Side-chain replacements in a nanobody against bacterial riboflavin kinase

Target, riboflavin kinase: MKFSAHVISGTGKGKKLGFPTLNLEMSEVPEIEEGVYSCFARLGKGGIRVPAVMHFGSRPTLGTEPSCEVHILDHKIALPPQYLTVELADKIRDIRDFGTSEKLAEQLGKDTEAARAMLCVSC

Starting nanobody: QVQLVESGGGLVQAEGSLRLSCLVSGDFYFYGAMGWYRQAPGKQREFVARISYFGDPEYADSVRGRFTISKDNSKKTLYLQMGSLQPEDTAVYYCRLGIVNSYWGQGTQVTVSS

Here is the predicted structure of the unmutated complex.
Amino acid sequence: MKFSAHVISGTGKGKKLGFPTLNLEMSEVPEIEEGVYSCFARLGKGGIRVPAVMHFGSRPTLGTEPSCEVHILDHKIALPPQYLTVELADKIRDIRDFGTSEKLAEQLGKDTEAARAMLCVSC
Amino acid sequence: QVQLVESGGGLVQAEGSLRLSCLVSGDFYFYGAMGWYRQAPGKQREFVARISYFGDPEYADSVRGRFTISKDNSKKTLYLQMGSLQPEDTAVYYCRLGIVNSYWGQGTQVTVSS
Repeated sequence: MKFSAHVISGTGKGKKLGFPTLNLEMSEVPEIEEGVYSCFARLGKGGIRVPAVMHFGSRPTLGTEPSCEVHILDHKIALPPQYLTVELADKIRDIRDFGTSEKLAEQLGKDTEAARAMLCVSC
Repeated sequence: QVQLVESGGGLVQAEGSLRLSCLVSGDFYFYGAMGWYRQAPGKQREFVARISYFGDPEYADSVRGRFTISKDNSKKTLYLQMGSLQPEDTAVYYCRLGIVNSYWGQGTQVTVSS
């Protein structure tokens, strides 16, 4: 499954946990289950295709409203693109409350390693 | 290509137990979420249990406390331990790999007699 969505302003909470994200316009995300997904992201028109993790839904640990956020793996984004093309690979896990932001950050690290494995980044 | 082969179904008395297995074979990538679904005659296929990449389970309310989903990554096998079986659990049980782009097994028949 592949879709495109505009990048919008976010809260910055993922960045404070060491996992900066690109927030997507929710109305442009297809009807899928909430969850954490491995995916590839293409940064704007004609941009590079990079491995990523997509968080679709709320973050109960942080008490946030539902959002769609994409964390790019192994690449630094100097200038956010106007839109992102997402190629969903599969669901890693459901959304959970981890109790503390420290435990959430630990899980976000595990999510990136799961995505590397599922996307065969090192193959 | 990814292939899923279920086994362990059969005929069992009410209150009995069965253990289903799903052997995953195929290509070169690691697997995401996996699950079990079931379909009784004349009914739609329904969710039974799911296990995340990390091994965290989720269950349908109708089976919670009676069924246990697990996996063994070294054997590429997904399990469903079914206990306290009731006639209502009679169905073909299907293994599912993935949520976005799903692979399905052929199914294994579970029949619970009263």

The site centred on a target strand, Leu88 to Arg93, and a neighbouring helix bearing Lys110, Asp111, Ala114, Ala117 and Met118. Binder Ala33 and Tyr53 made backbone hydrogen bonds to the strand at Lys91 and Ile92, respectively. CDR2 spanned strand and helix, CDR1 reached the helix near Met118, and CDR3 lay around target Asp90. Numbering is sequential along each chain and follows no antibody scheme.

All structures and all changes in binding described here were computed, not measured. Each variant was built on, and compared with, the working design, meaning the best one up to that point.

Phe54His replaced a CDR2 ring that rested against target Ile92, Arg93, Lys110 and Ala114. Introduced into this binder, it was a predicted setback for binding. The variant could not be placed reliably on the target. Histidine is smaller and more polar than phenylalanine, and probably covered the nonpolar parts of this patch less well.

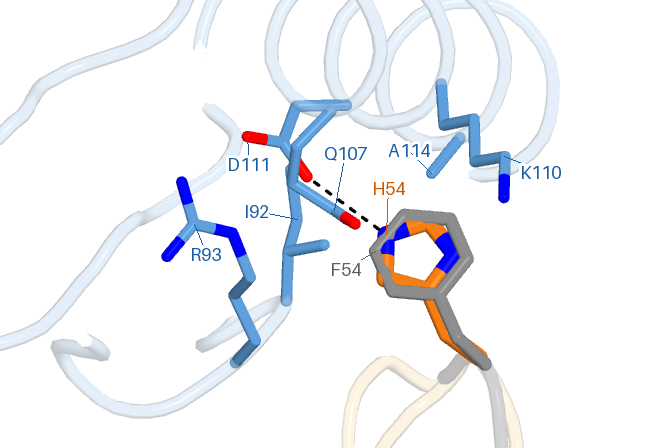
Phe54His, with the old side chain in gray, the new one in orange, and target residues including Ile92, Arg93, Lys110 and Ala114 in blue. Dashes in these pictures mark polar contacts in a single prediction; the text follows the consensus of the predictions, so the two can differ.

Tyr53Asp, Asp56Glu and Gly98Ser came together. Binder Tyr53 lay against target Ile92, Ala114 and Met118, Asp56 formed a salt bridge with target Arg96, and Gly98 grazed target Asp90. Carrying these replacements, the binder was predicted to bind far worse than the working design. No dependable complex emerged. A carboxylate on a hydrophobic surface was a plausible cause, though its effect was not isolated.

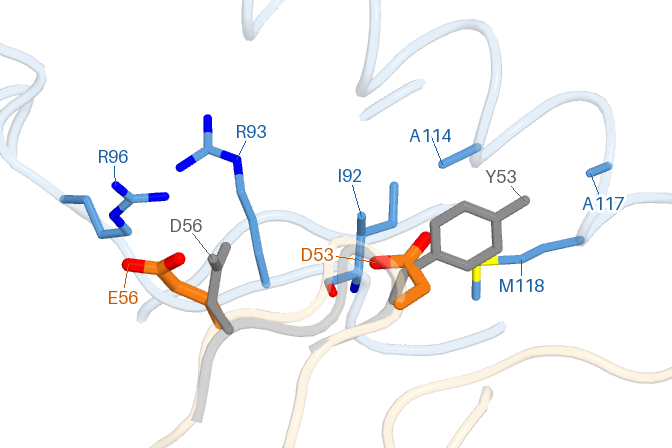
Tyr53Asp and Asp56Glu, overlaid on the earlier pose, near target Ile92, Arg96, Ala114 and Met118.

Tyr53Leu and Phe54Gly removed both CDR2 rings that met target Ile92 and Ala114. With this pair, the modelled complex seemed far more loosely bound, and its geometry was uncertain. Leucine lacks a flat aromatic face and glycine has no side chain, so much of the packing between strand and helix was probably lost.

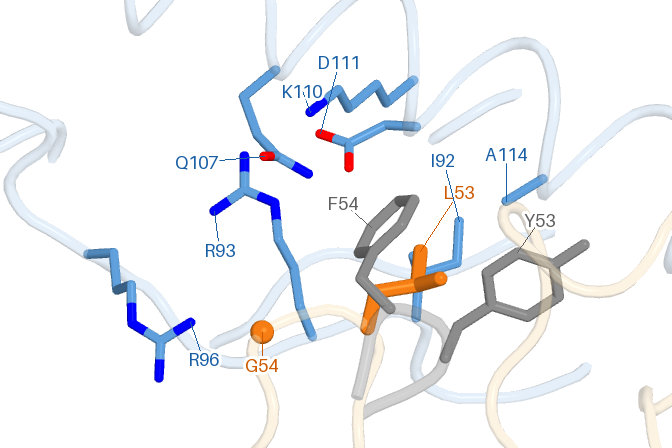
Tyr53Leu and Phe54Gly beside target Ile92, Arg93, Lys110 and Ala114.

Tyr53Trp and Gly98Ala enlarged the ring facing target Ile92, Ala114 and Met118 and added a methyl group near target Asp90. Once they were in place, the binder was expected to hold the target far more loosely. Its position was unresolved. Either larger residue may have crowded a close fit.

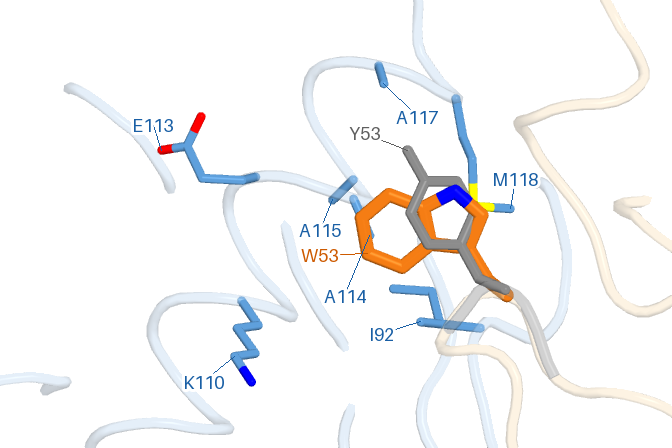
Tyr53Trp, overlaid on the earlier pose, among target Ile92, Ala114, Ala117 and Met118.

Phe30Leu, Ile99Leu and Asn101Asp altered CDR1 and CDR3. Phe30 leaned on target Ala117 and Met118, Ile99 met target Asp90 and Lys91, and Asn101 skimmed target Ala89 and Asp90. Introducing them lowered predicted binding sharply and left no trustworthy pose. The new aspartate may have repelled Asp90, although the altered hydrophobic shapes could also have contributed.

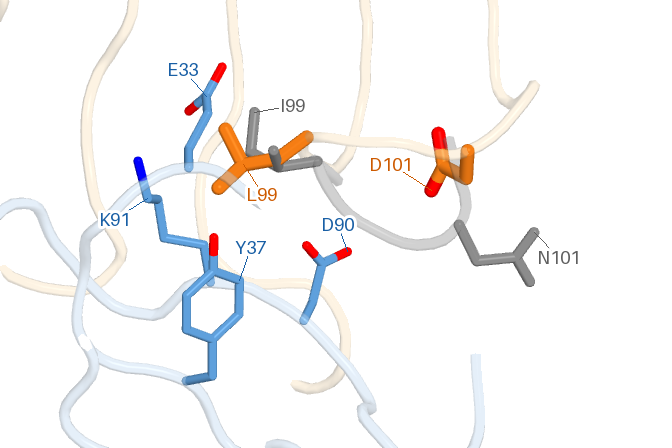
Ile99Leu and Asn101Asp, overlaid on the earlier pose, near target Tyr37, Asp90 and Lys91.

Tyr53Asn and Phe54Leu put a short amide and a branched aliphatic group where the rings had covered target Ile92, Ala114 and their neighbours. The computed verdict was a probable impairment, and a large one. New contacts could not be assigned, but the result again suggested a need for broad aromatic surfaces in this part of CDR2.

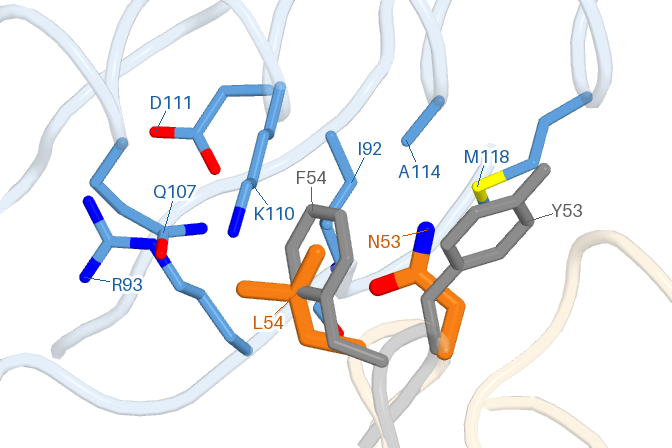
Tyr53Asn and Phe54Leu, overlaid on the earlier pose, with target Ile92, Lys110, Ala114 and Met118.

Gly32Glu, Tyr53Arg and Asp56Asn each changed a charge. Gly32 brushed target Lys91 and Met118, Tyr53 covered the patch around target Ala114, and Asp56 paired with target Arg96. In this binder, the combination was a major predicted setback, with no well-defined complex. Crowding at position 32, charge on a nonpolar patch and loss of the salt bridge were all possible reasons.

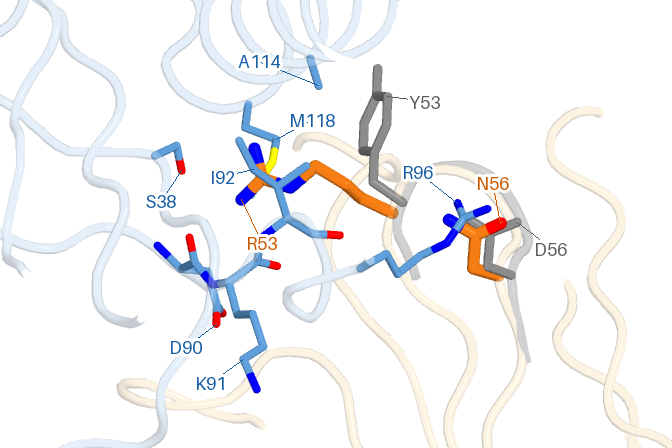
Tyr53Arg and Asp56Asn, overlaid on the earlier pose, beside target Ile92, Arg96, Ala114 and Met118.

Ile99Phe changed the CDR3 residue that lay against target Lys91 and hydrogen-bonded through its backbone to target Asp90. Carrying it, the binder was predicted to bind far better than the working design. Phe99 kept those contacts. Elsewhere, binder Arg50 gained packing against target Asp94, while binder Val100 lost its backbone hydrogen bond to Asp90. The ring may have offered a broader face to the long lysine side chain, whose charge can also interact favorably with aromatics. This variant became the working design.

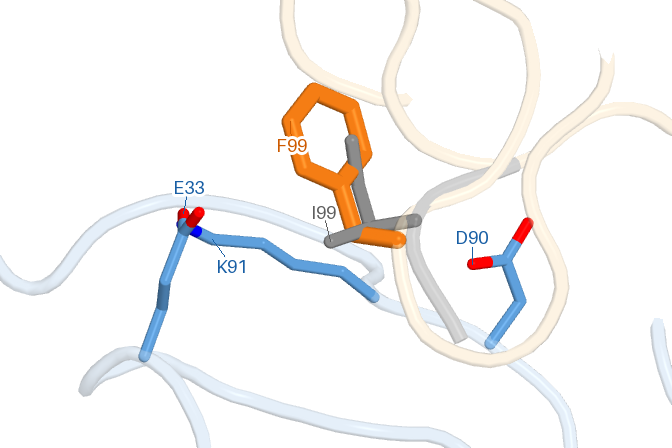
Ile99Phe with target Glu33, Asp90 and Lys91.

Phe30Lys put a flexible, charged residue in place of the CDR1 ring on target Ala117 and Met118. With it, the modelled complex seemed about as tightly bound. Lys30 only grazed target Asp90 and Met118, but the backbones of binder Gly32 and Val100 gained hydrogen bonds to Asp90. A salt bridge that the working design made between binder Arg96 and target Glu33 disappeared. Gains and losses may have cancelled, and the working design was unchanged.

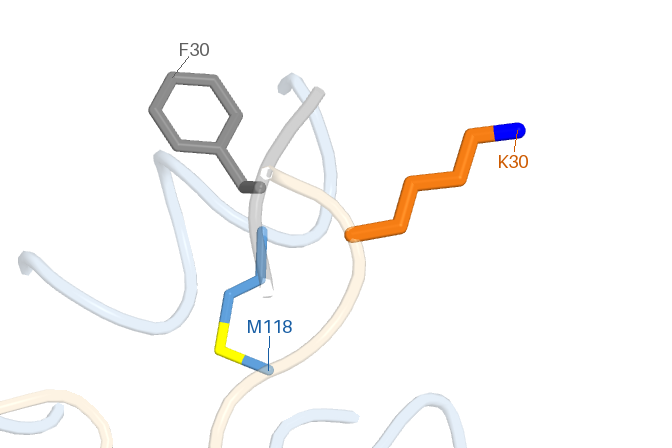
Phe30Lys near target Met118, with the old binder overlaid on the new pose.

Phe54Tyr added a hydroxyl to the ring touching target Ile92, Arg93, Lys110 and Ala114. Once it was added, the binder was expected to bind far more loosely. Tyr54 nevertheless kept the packing and hydrogen-bonded to target Asp111 and to the backbone of Lys110 and Asp111. The bridge from binder Arg96 to target Glu33 was lost, but that had also happened with the neutral Phe30Lys, so the contacts did not explain the drop.

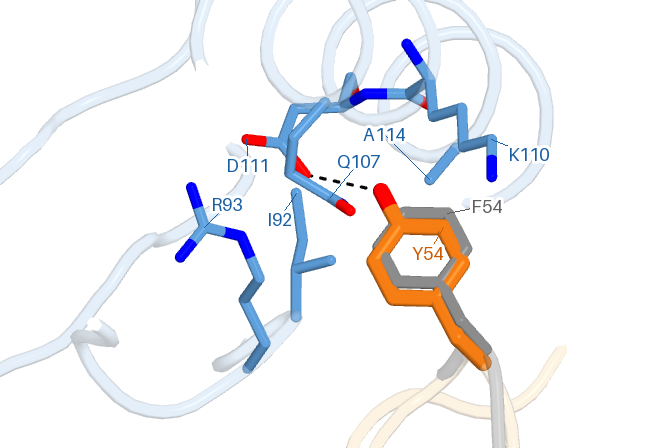
Phe54Tyr among target Ile92, Arg93, Lys110, Asp111 and Ala114.

Phe30Trp and Phe54Met replaced the rings lying on target Ala117 and Met118 and around target Ile92 and Lys110, respectively. Introducing the pair greatly lowered predicted binding, and no reliable arrangement was found. Flexible methionine may have been a poor substitute for a flat ring, or tryptophan too bulky beside the helix.

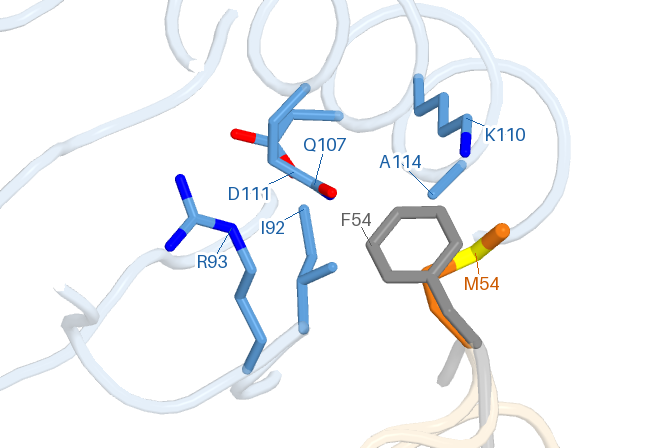
Phe54Met, overlaid on the earlier pose, near target Ile92, Arg93, Lys110 and Ala114.

Ser52Asp placed a negative charge on a CDR2 residue in contact with target Arg93. The prediction was a probable impairment. Asp52 still touched Arg93 but formed no salt bridge, and packing was lost between binder Ala33 and target Lys91 and between binder Arg50 and target Asp94. The carboxylate may have disturbed its neighbours without reaching a useful position for charge pairing.

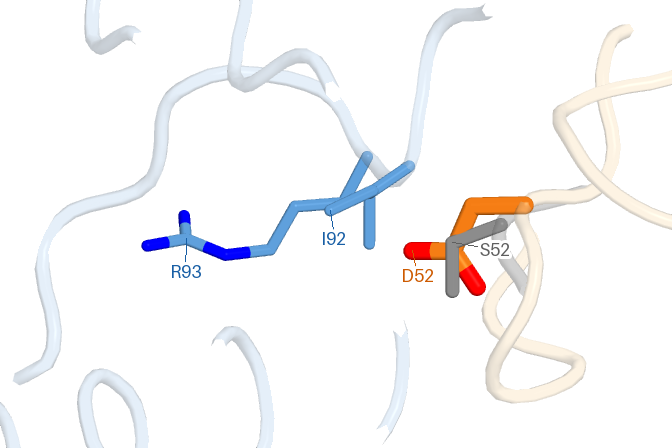
Ser52Asp beside target Ile92 and Arg93.

Arg50His and Phe99Glu were made together. Arg50 formed a salt bridge with target Asp94 while sitting near the like charge of target Lys91, against which Phe99 rested. Introduced into this binder, they were a severe predicted setback, and the pose became uncertain. Any attraction between glutamate and Lys91 apparently failed to make up for removing the ring and the arginine.

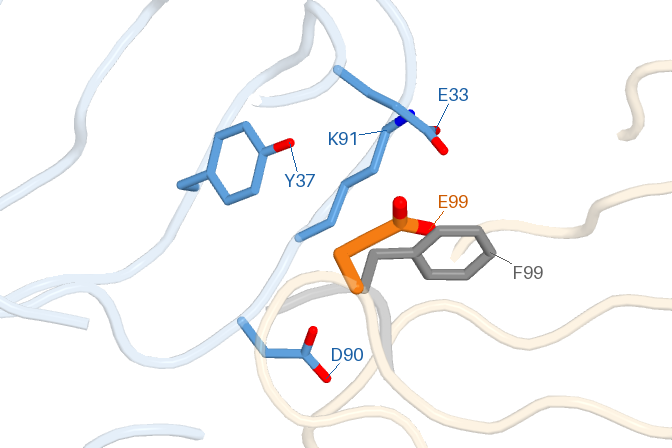
Phe99Glu, overlaid on the earlier pose, with target Glu33, Tyr37, Asp90 and Lys91.

Tyr53Phe removed only the hydroxyl from the ring on target Ile92, Ala114 and Met118. Carrying it, the binder was computed to bind far worse than the working design. Phe53 retained that packing and the backbone bond to Ile92. Elsewhere, binder Arg50 lost its packing against target Asp94, and binder Arg96 its bridge to target Glu33. The hydroxyl may have mattered indirectly, but the local contacts did not show how.

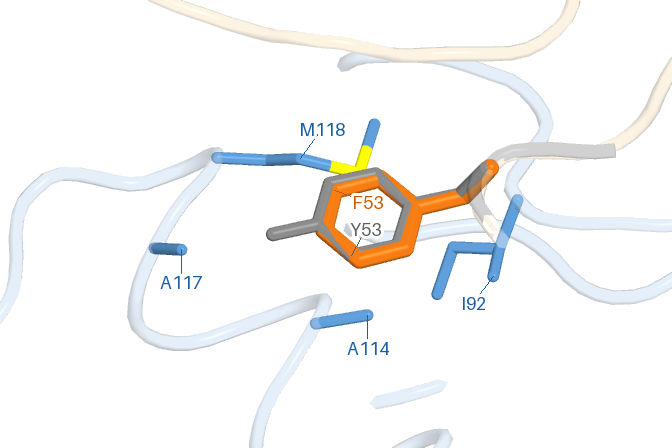
Tyr53Phe against target Ile92, Ala114, Ala117 and Met118.

Val100Gly deleted a CDR3 side chain nestled among target Tyr37, Leu88, Ala89 and Asp90. With it gone, the predicted complex seemed far more loosely bound and had no dependable geometry. Valine probably anchored the loop on this largely nonpolar patch, whereas glycine would leave a gap and a more mobile backbone.

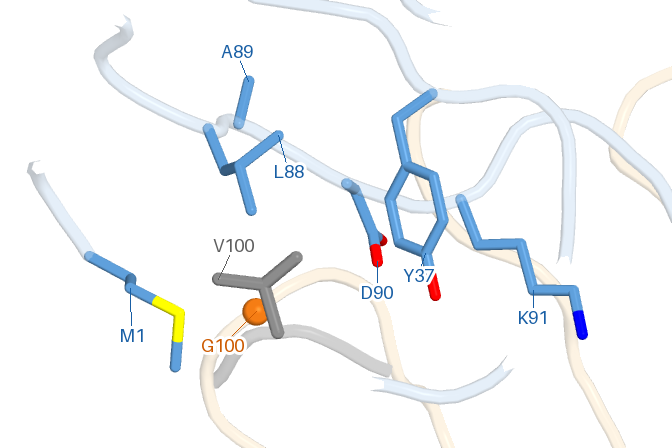
Val100Gly, overlaid on the earlier pose, among target Tyr37, Leu88, Ala89 and Asp90.

Gly32Tyr and Gly98Arg added large side chains where both glycines lightly touched target Asp90, with Gly32 also brushing target Lys91 and Met118. Once these were in place, the binder was expected to bind much more loosely. Its contacts could not be established. There may have been little room at either position, though neither glycine was replaced alone.

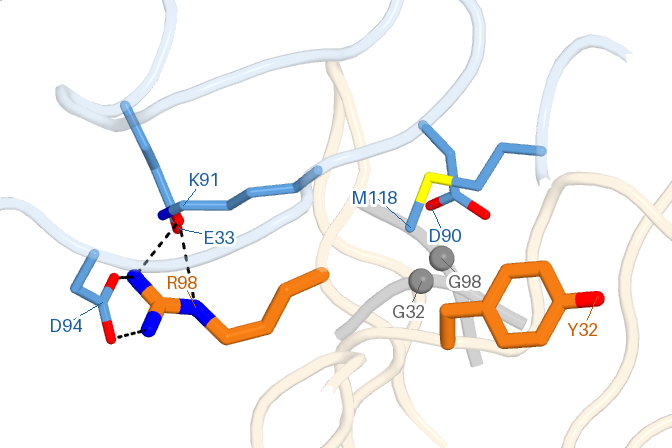
Gly32Tyr and Gly98Arg near target Glu33, Asp90, Lys91 and Met118.

Tyr29Ser, Phe30Lys and Phe54Tyr were combined. Tyr29 had no consistent contact, Phe30 lay on target Ala117 and Met118, and Phe54 on target Ile92, Arg93, Lys110 and Ala114. Introducing them raised predicted binding. Ser29 and Lys30 skimmed Met118, the backbones of binder Gly32 and Val100 bonded to target Asp90, and Tyr54 again hydrogen-bonded to Lys110 and Asp111 on the helix. This time the bridge from binder Arg96 to target Glu33 survived. Since Phe30Lys alone had been neutral and Phe54Tyr alone strongly unfavorable, the replacements seemed to depend on one another. All three entered the working design.

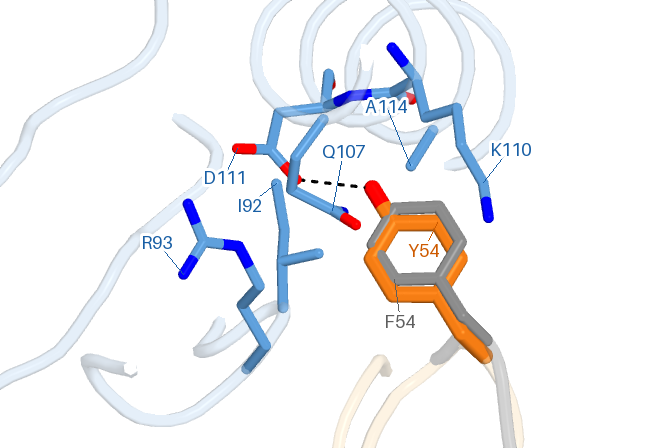
Phe54Tyr with target Ile92, Arg93, Gln107, Lys110, Asp111 and Ala114.

Phe28Ile and Tyr31Phe changed CDR1, where Phe28 made no lasting contact and Tyr31 grazed target Asp90 and Met118. The computed verdict was a probable improvement. Ile28 likewise had no lasting contact and Phe31 kept the same light touch, but binder Arg50 gained a salt bridge to target Glu33. The pair may have subtly adjusted how the binder sat, and neither could be credited alone. Both were kept.

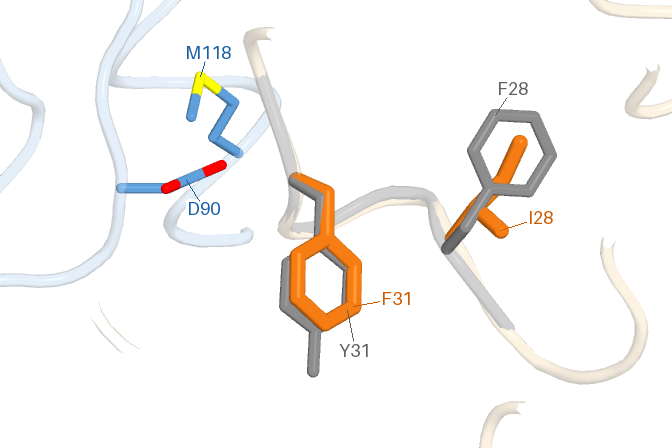
Tyr31Phe and Phe28Ile, shown with target Asp90 and Met118.

The best design overall carried Phe28Ile, Tyr29Ser, Phe30Lys, Tyr31Phe, Phe54Tyr and Ile99Phe. It was predicted to bind far better than the starting nanobody, and its interface was modelled with confidence.

Final nanobody: QVQLVESGGGLVQAEGSLRLSCLVSGDISKFGAMGWYRQAPGKQREFVARISYYGDPEYADSVRGRFTISKDNSKKTLYLQMGSLQPEDTAVYYCRLGFVNSYWGQGTQVTVSS

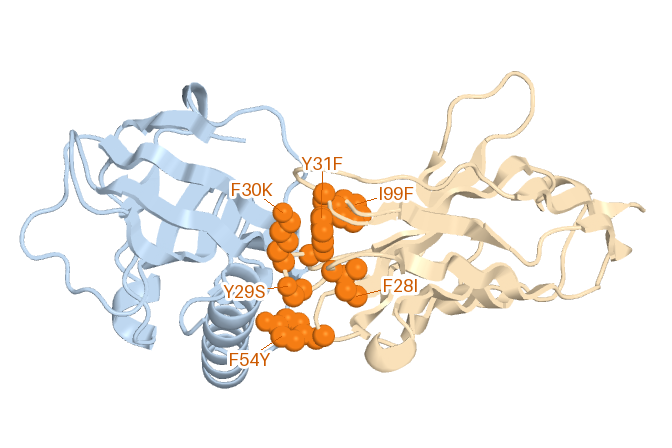
The whole final complex, with the target in pale blue, the binder in pale orange and side chains that differ from the start as orange spheres.

The predictions favored a binder that gripped target Asp90 to Ile92 through backbone hydrogen bonds from positions 32, 33, 53, 99 and 100, with aromatic and hydrophobic packing around them. They preferred tyrosine specifically at 53, over target Ile92, Ala114 and Met118; phenylalanine at 99, against target Lys91; and valine at 100, beside target Tyr37 and Leu88. Position 54 suited a six-membered aromatic ring, with tyrosine favored only alongside Ser29 and Lys30. Salt bridges completed the interface, from binder Arg50 to target Glu33 and Asp94, binder Asp56 to target Arg96, and binder Arg96 to target Glu33.

The predictions disfavored removing the CDR2 rings or the Val100 side chain, placing aspartate at 52, and every combination that enlarged Gly32 or Gly98 or put an acid at 99 or 101. They left the most room for change at binder positions 28 to 31, on the edge of the interface.